The target is a Kazal-like domain-containing protein from Enterococcus faecium.

Target sequence: MFSNRECFWGRYQIPINQFNQKHCWPPTYIRCDCSELAKHQYCRKNGHYYDTYIWQCSNCRNQYRLIKGTTNFEKIK

Starting minibinder sequence: GPETEKIDLVGLSPERLAEILVEMLGEGINPELELMLEADSPGHRREVARELRIRVRANARNVAKLARASKAEEREIFRLAMRRIRRKWRARQ

Structure prediction before any mutation:
Amino acid sequence: MFSNRECFWGRYQIPINQFNQKHCWPPTYIRCDCSELAKHQYCRKNGHYYDTYIWQCSNCRNQYRLIKGTTNFEKIK
Amino acid sequence: GPETEKIDLVGLSPERLAEILVEMLGEGINPELELMLEADSPGHRREVARELRIRVRANARNVAKLARASKAEEREIFRLAMRRIRRKWRARQ
Repeated sequence: MFSNRECFWGRYQIPINQFNQKHCWPPTYIRCDCSELAKHQYCRKNGHYYDTYIWQCSNCRNQYRLIKGTTNFEKIK
Repeated sequence: GPETEKIDLVGLSPERLAEILVEMLGEGINPELELMLEADSPGHRREVARELRIRVRANARNVAKLARASKAEEREIFRLAMRRIRRKWRARQ
């Protein structure tokens, strides 16, 4: 299921109409279905960081994936 | 949940934008500082520092675009952000 979600960069929420995945770094948090915040997961490999494009909520353990080129997220768990 | 703030970036000062940029990158910047601490040679440490600067510059460009800031303002945002990051790094040593 795909949906737009509230996005937060640290403690800041930028209006959704200003968010553009091509011109904006991934949000730190997105609003989870359980009303808590799901946190962006990154991976460190060979001394470098890369975005997994996965957000996970520690409260309900739901996971979400950003659909590249959009502001929509797919619930994957 | 954590306290959050809705913010429109248009019209904010370079100083405020740099502060926001550093806070937005906080999770990513901290892991890169850990890589600098783990580096086993001065050459490796310089490489990690260079990669961090490149990422901050790209994100300063993104913030400036969202804020409709000038090129001069973009450079100032980058400069102020790097100053803030260097202060955070020194405080962790």

However plausible they look, the structures and binding effects described here are all computed predictions, not measurements.

## Step 1: Pro31Val

After Pro31Val, in the binder's first helix, the predicted interface is far more stable. Valine lies against target Tyr42 and Tyr49, just as proline does, and the gains appear elsewhere: binder Glu34 forms a salt bridge with target Arg44, and binder Arg55 reaches target Tyr49 and Asp51. Proline cannot donate a helical hydrogen bond, so replacing it here may let the helices settle better while keeping a nonpolar contact with the tyrosines. This variant becomes the baseline.

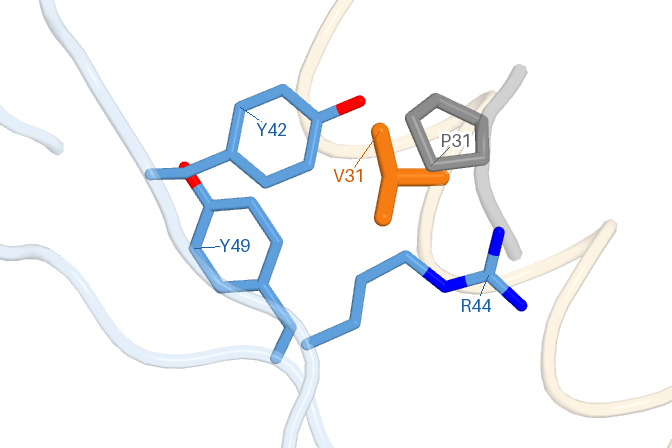
Pro31Val beside target Tyr42, Arg44 and Tyr49, with the old side chain in gray, the new one in orange and target residues in blue. Each close-up shows one of several predicted models, with close polar atoms joined by dashes; only those that persist from model to model count as bonds in the text.

## Step 2: Met24Trp

Versus the baseline, the Met24Trp variant is predicted to be a much weaker binder. Either side chain at this first-helix position touches target Trp9 and Ile14, so the contacts don't explain the loss. A rigid indole may simply fit less well than flexible methionine, which stays.

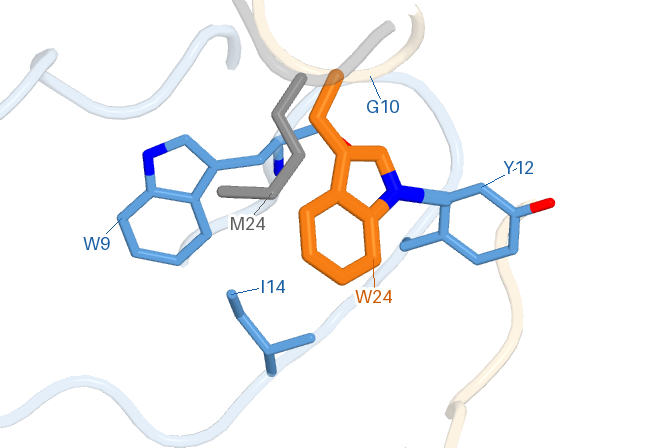
Met24Trp with target Trp9, Gly10, Tyr12 and Ile14.

## Step 3: Arg55Tyr and Leu66Met

Modeling suggests that with Arg55Tyr and Leu66Met, both in the second helix, the binder loses a great deal of affinity. Tyr55 still meets target Trp25 but gives up arginine's contact with Tyr49 and its salt bridge to Asp51. Met66 rests on target Ile14 and Ile16, whereas leucine only grazes Ile14 and Pro15. The links from binder Glu5 to target Arg11 and from binder Glu51 to target His48 also go. The lost polar pairings are a likely cause, though neither mutation is tested alone. Both are dropped.

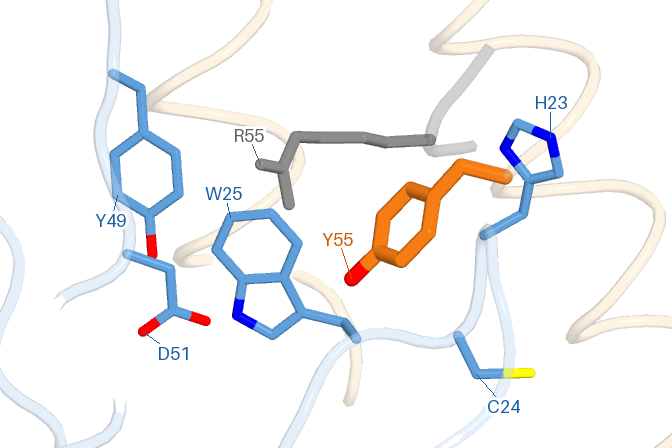
Arg55Tyr with target His23, Trp25, Tyr49 and Asp51.

## Step 4: Glu51Asp and Asn62Gln

The computed result for Glu51Asp with Asn62Gln is weaker binding. In the second helix, the binder's new Asp51 loses glutamate's hydrogen bond to target His48 and finds no lasting partner, while Gln62 trades a faint touch on target Cys24 for contact with Gln18. Binder Arg55 also lets go of target Tyr49 and Asp51. The new contact apparently cannot offset these losses, and the baseline stands.

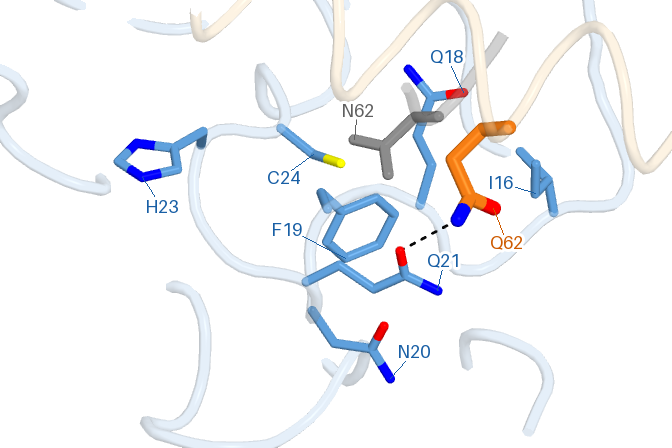
Asn62Gln with target Ile16, Gln18, His23 and Cys24.

## Step 5: Lys6Tyr

The modeled interface is far less stable after Lys6Tyr, in the binder's N-terminal loop. Tyrosine lies against target Gln13 as lysine does, so the local contacts offer no explanation. Farther off, binder Arg55 again loses its salt bridge to target Asp51, which may reflect a shift in how the binder sits. Lys6 is kept.

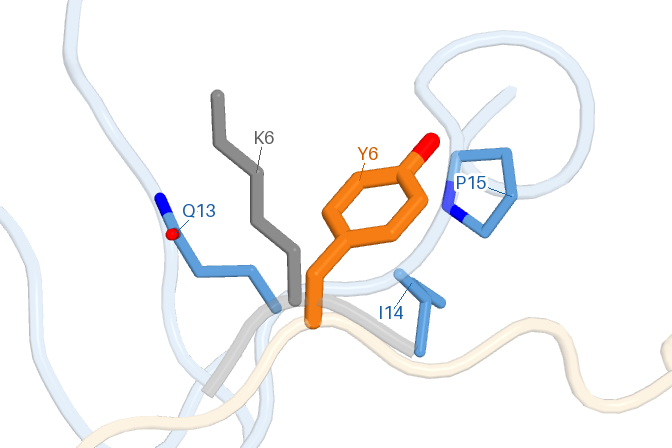
Lys6Tyr with target Gln13, Ile14 and Pro15.

## Step 6: Glu5Met and Gly28Pro

Against the baseline, the variant with Glu5Met and Gly28Pro is expected to be the stronger binder. In the loop, Met5 gives up the salt bridge to target Arg11 but keeps the backbone hydrogen bonds to Arg11 and Gln13 and the contact with Tyr12. In the first helix, Pro28 sits against target Trp25, which glycine hardly reaches.

Nearby, binder Met24 exchanges target Ile14 for Tyr12 and a backbone hydrogen bond to Gly10, and binder Leu25 gains target Trp9. Binder Arg16 no longer crowds the like charge of target Arg11, though binder Arg55 leaves target Tyr49. Better packing around the aromatic residues plausibly outweighs the lost salt bridge, but the credit cannot be divided. Both mutations enter the baseline.

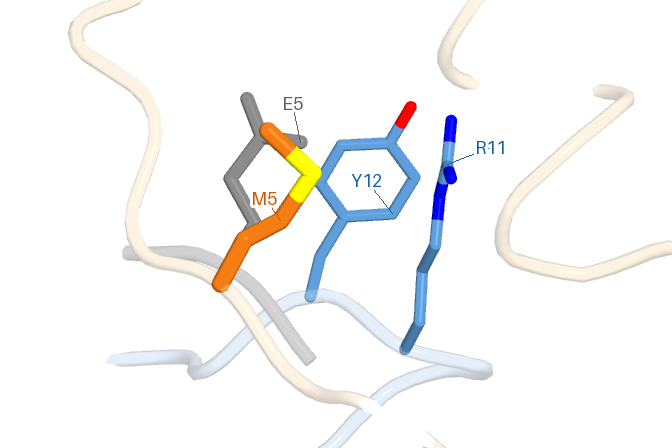
Glu5Met with target Arg11 and Tyr12.

## Step 7: Leu25His and Asn62His

With Leu25His and Asn62His, modeling suggests that the binder gains affinity. His25 keeps leucine's contacts with target Trp9 and Trp25, and its flat ring may suit those indoles. His62 lies against target Cys24, giving up asparagine's contacts with Trp9 and Gln18, including a hydrogen bond to the Gln18 backbone.

Elsewhere, binder Ile7 gains a backbone hydrogen bond to target Gln13, and binder Thr4 and Met24 pick up target Arg11 and Ile14, respectively, while binder Ala58 and Leu66 shed contacts. The benefit may therefore come partly from a better-seated loop. The histidines are carried forward together, their separate effects unknown.

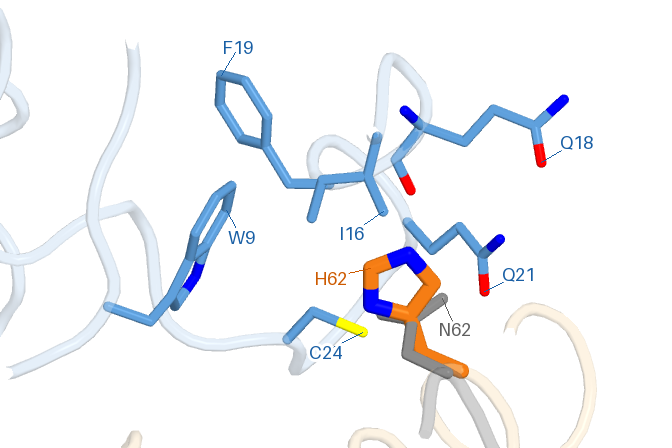
Asn62His with target Trp9, Ile16, Gln18 and Cys24.

## Step 8: Met5Glu and His62Pro

Computed binding for Met5Glu with His62Pro is essentially unaltered. Glu5 restores the salt bridge to target Arg11, and Pro62 touches target Trp9 and Gln18 as well as Cys24. In exchange, binder Ile7 loses its backbone bond to target Gln13, and binder Thr4 and Leu66 lose target Arg11 and Ile16, respectively. Gains and losses seem to cancel, and the baseline keeps Met5 and His62.

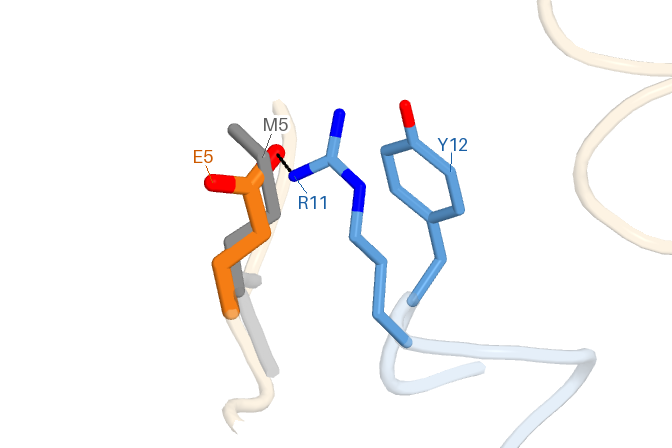
Met5Glu with target Arg11 and Tyr12.

## Step 9: Glu47Arg

After Glu47Arg, the predicted interface is much less stable. Glutamate at this second-helix position rests against target His48, whereas arginine makes no persistent contact. The first helix suffers too, as binder Pro28 and Glu32 leave target Tyr49 and binder Leu35 leaves target Arg44. Reversing the charge may unsettle this whole patch, and Glu47 stays.

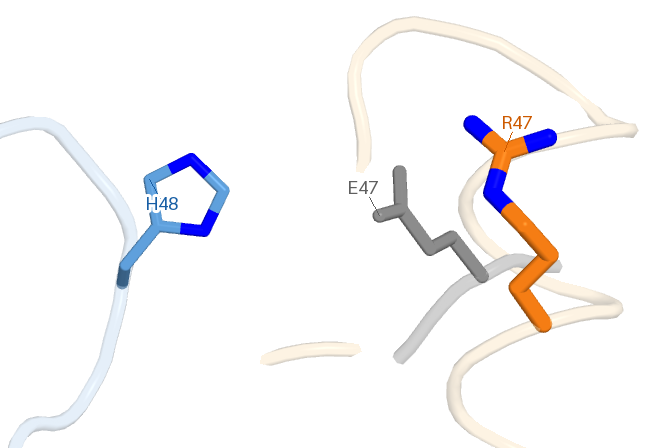
Glu47Arg with target His48.

## Step 10: Glu3Leu and Glu47Pro

Compared with the baseline, the variant with Glu3Leu and Glu47Pro is predicted to bind far more weakly. In the baseline, loop residue Glu3 only brushes target Arg11, and Glu47 meets target His48. The variant cannot be placed reliably on the target, so its contacts are unknown. Proline might disturb the second helix as well as remove a useful glutamate. Neither mutation is kept.

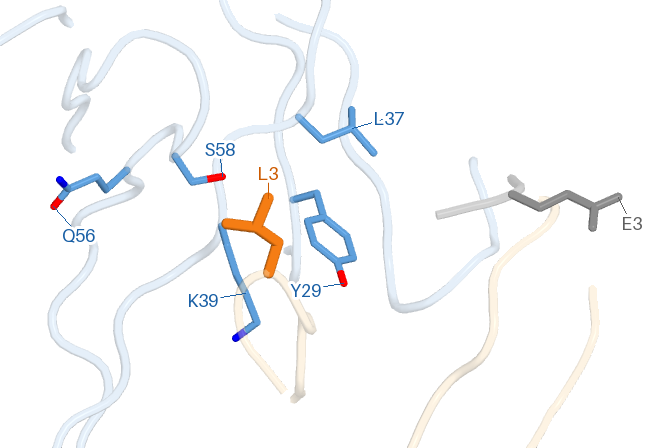
Glu3Leu, with the variant laid onto the baseline's pose, shown with target Tyr29, Leu37 and Lys39.

## Step 11: Glu3Gln and Glu51Pro

Modeling suggests a large loss of affinity upon Glu3Gln and Glu51Pro. Again no trustworthy bound arrangement emerges. Glu3 has only its marginal contact with target Arg11 to lose, but proline at 51 removes the side chain that hydrogen-bonds to target His48 and may distort the second helix, making it the likelier culprit. The baseline is unchanged.

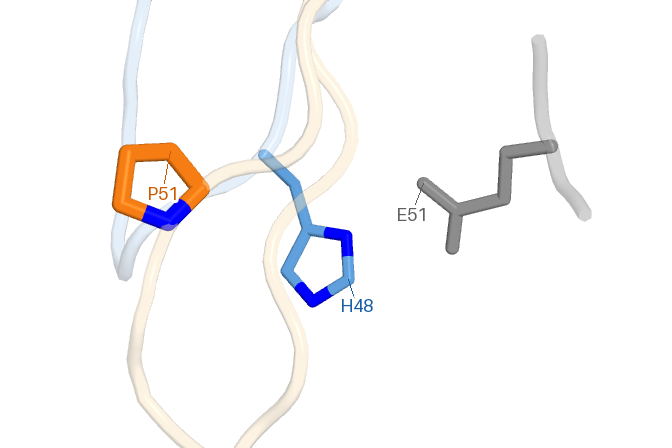
Glu51Pro, with the variant laid onto the baseline's pose, shown with target His48.

## Step 12: Leu66Ile

For Leu66Ile, computed binding is about the same. Both isomers lie against target Ile14 and Ile16, suggesting that this nonpolar patch accepts either branching pattern. New contacts from binder Leu9 to target Ile14 and from binder His62 to target Ile16 bring no clear benefit, and Leu66 remains.

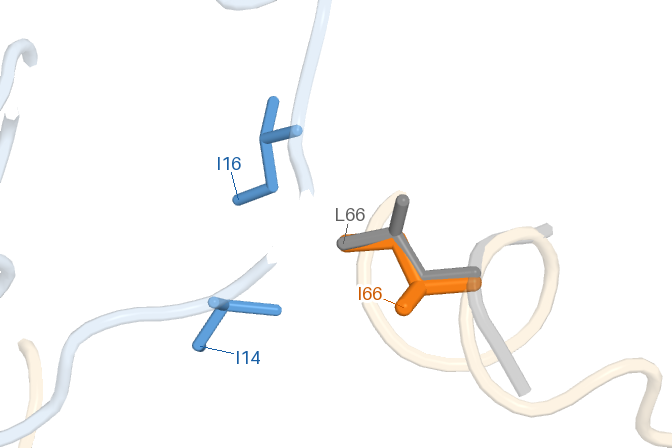
Leu66Ile with target Ile14 and Ile16.

## Step 13: Leu9Ile

The interface after Leu9Ile is predicted to be about as stable as before. In the binder's loop, isoleucine makes fuller contact with target Ile14, which leucine only skims. That extra nonpolar contact seems to matter little, and the baseline keeps Leu9.

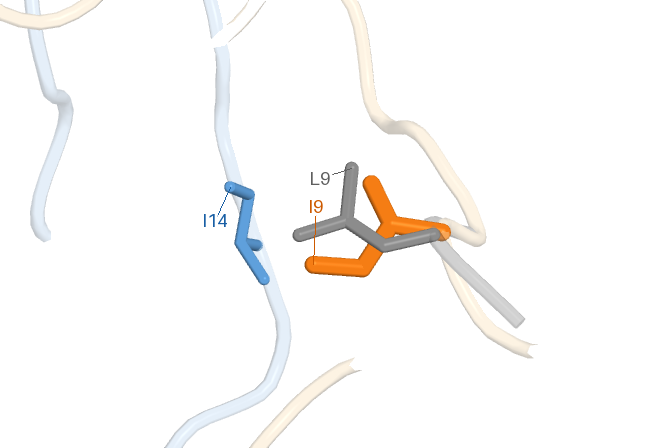
Leu9Ile with target Ile14.

## Step 14: His44Glu

Versus the baseline, His44Glu gives what is expected to be the weaker binder. His44, in the second helix, hydrogen-bonds to the backbone of target Gly47 and nestles against Gly47 and His48. Glutamate holds none of these, and the contacts from binder Leu35 to target Arg44 and from binder Glu51 to target His48 also disappear. A carboxylate probably cannot replace a ring that both packs and can donate a hydrogen bond. His44 stays.

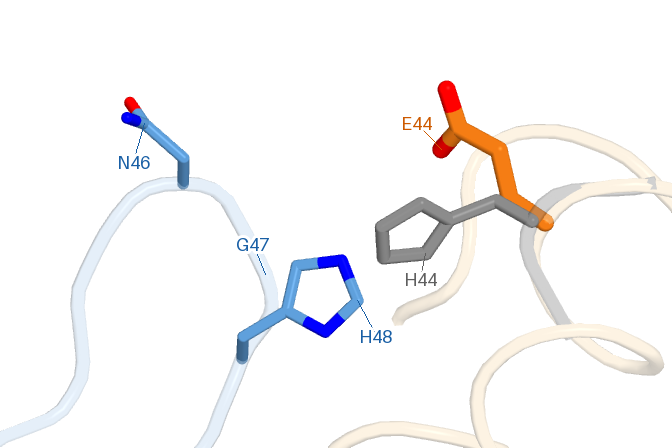
His44Glu with target Asn46, Gly47 and His48.

## Step 15: Glu3Gln and Lys65Arg

Modeling suggests that the binder retains its affinity with Glu3Gln and Lys65Arg. Position 3 still only brushes target Arg11, and position 65, in the second helix, moves a glancing contact from target Gln18 to Gln21. Both look peripheral, and neither mutation is adopted. The tolerance of Gln3 here strengthens the case against Pro51 in step 11.

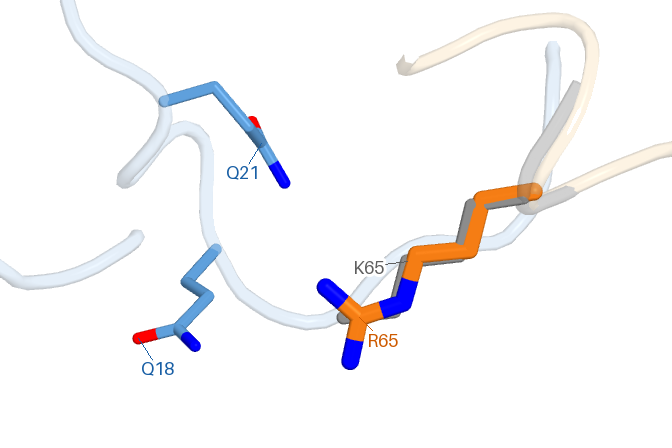
Lys65Arg with target Gln18 and Gln21.

## Step 16: Met5Gln and Pro28Arg

The computation for Met5Gln with Pro28Arg gives weaker binding. Gln5 keeps methionine's contacts and adds a hydrogen bond to target Arg11. Arg28 stays on target Trp25 and gains a salt bridge to Asp51, but loses Tyr49. Its neighbors Glu27 and Val31 also come away from target Tyr42 and Arg44, respectively. Close packing along the first helix may be worth more than the added polar bonds. Both mutations are discarded.

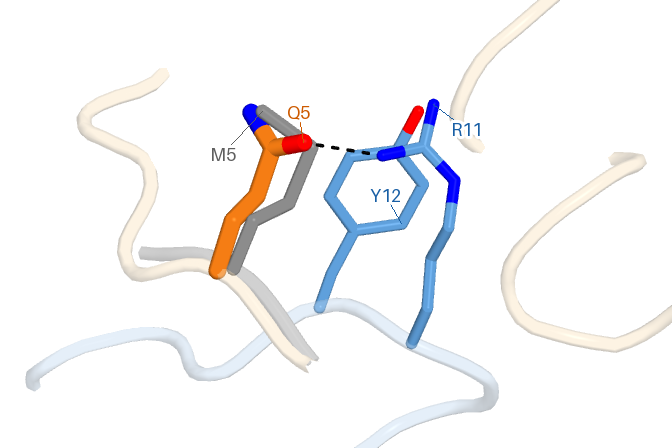
Met5Gln with target Arg11 and Tyr12.

## Step 17: Glu51Asn and Asn59Tyr

After Glu51Asn and Asn59Tyr, both in the second helix, the modeled interface is far less stable. Asn51 preserves the hydrogen bond to target His48. Asn59 fits against target Cys24 and Trp25 and hydrogen-bonds to the Trp25 backbone, whereas Tyr59 scarcely meets that tryptophan. Binder Pro28, Ile29 and Leu52 lose it too, although binder Arg55 regains target Tyr49. The bulky tyrosine probably disrupts the pocket around Trp25, but it is not tested alone. The baseline holds.

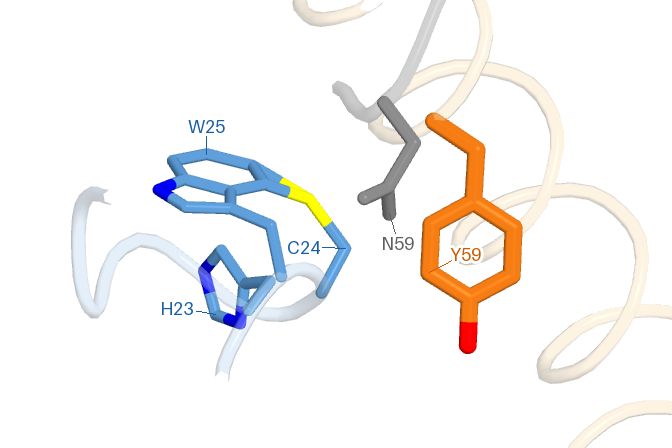
Asn59Tyr with target His23, Cys24 and Trp25.

## Step 18: Pro2Val

The Pro2Val variant is predicted to bind about as well as the baseline. Near the binder's N-terminus, valine keeps proline's contact with target Tyr29 but not with Leu37. Binder Leu35 and Leu66 also lose target Arg44 and Ile16, respectively, at little apparent cost. Pro2 is retained.

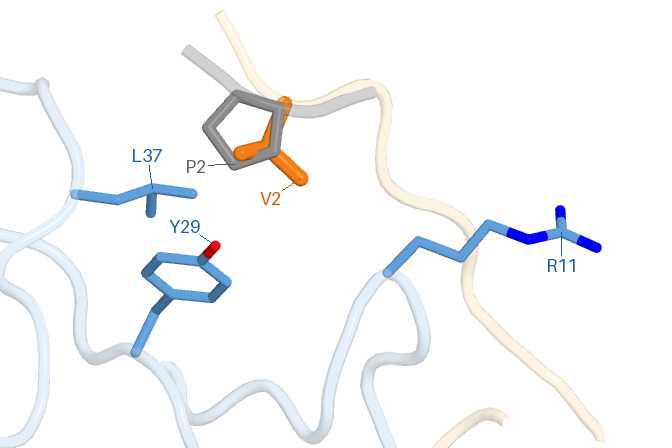
Pro2Val with target Arg11, Tyr29 and Leu37.

## The final design and what the target favors

The best design is the baseline reached in step 7. It carries Glu5Met, Leu25His, Gly28Pro, Pro31Val and Asn62His, and is predicted to bind far better than the starting design.

Final sequence: GPETMKIDLVGLSPERLAEILVEMHGEPINVELELMLEADSPGHRREVARELRIRVRANARHVAKLARASKAEEREIFRLAMRRIRRKWRARQ

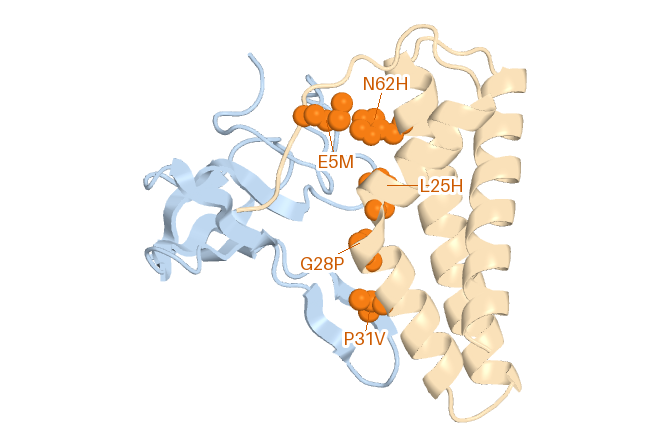
The whole final complex, with the target in pale blue, the binder in pale orange and the side chains that differ from the start as orange spheres.

The predictions favor a binder whose N-terminal loop pairs, through the backbone at positions 5 and 7, with target Arg11 and Gln13. A salt bridge from position 5 appears optional, while lysine is much preferred to tyrosine at 6.

Along the first helix, they favor moderately sized side chains fitted to the target's aromatic residues: Met24 and His25 at Trp9, His25 and Pro28 at Trp25, and Val31 at Tyr42 and Tyr49. Of the adopted mutations, only Pro31Val shows its benefit in isolation. Binder glutamates 23, 27, 34 and 38 complement the positive charges of target Arg11, Lys39 and Arg44.

On the second helix, the favored side chains are largely polar. Binder His44, Glu47 and Glu51 gather around target His48, Arg55 pairs with target Asp51, and the small Asn59 bonds to the backbone of target Trp25. Position 66 takes leucine or isoleucine against target Ile14 and Ile16, and positions 2, 3, 9 and 65 tolerate modest substitutions.

The predictions argue against tryptophan at 24, glutamate at 44 and arginine at 47. Less certainly, since these come from paired mutations, they disfavor arginine at 28, tyrosine at 55 or 59, aspartate at 51, and proline at 47 or 51. A new contact tends not to pay if it loosens the binder's hold around target Trp25, His48 or Tyr49.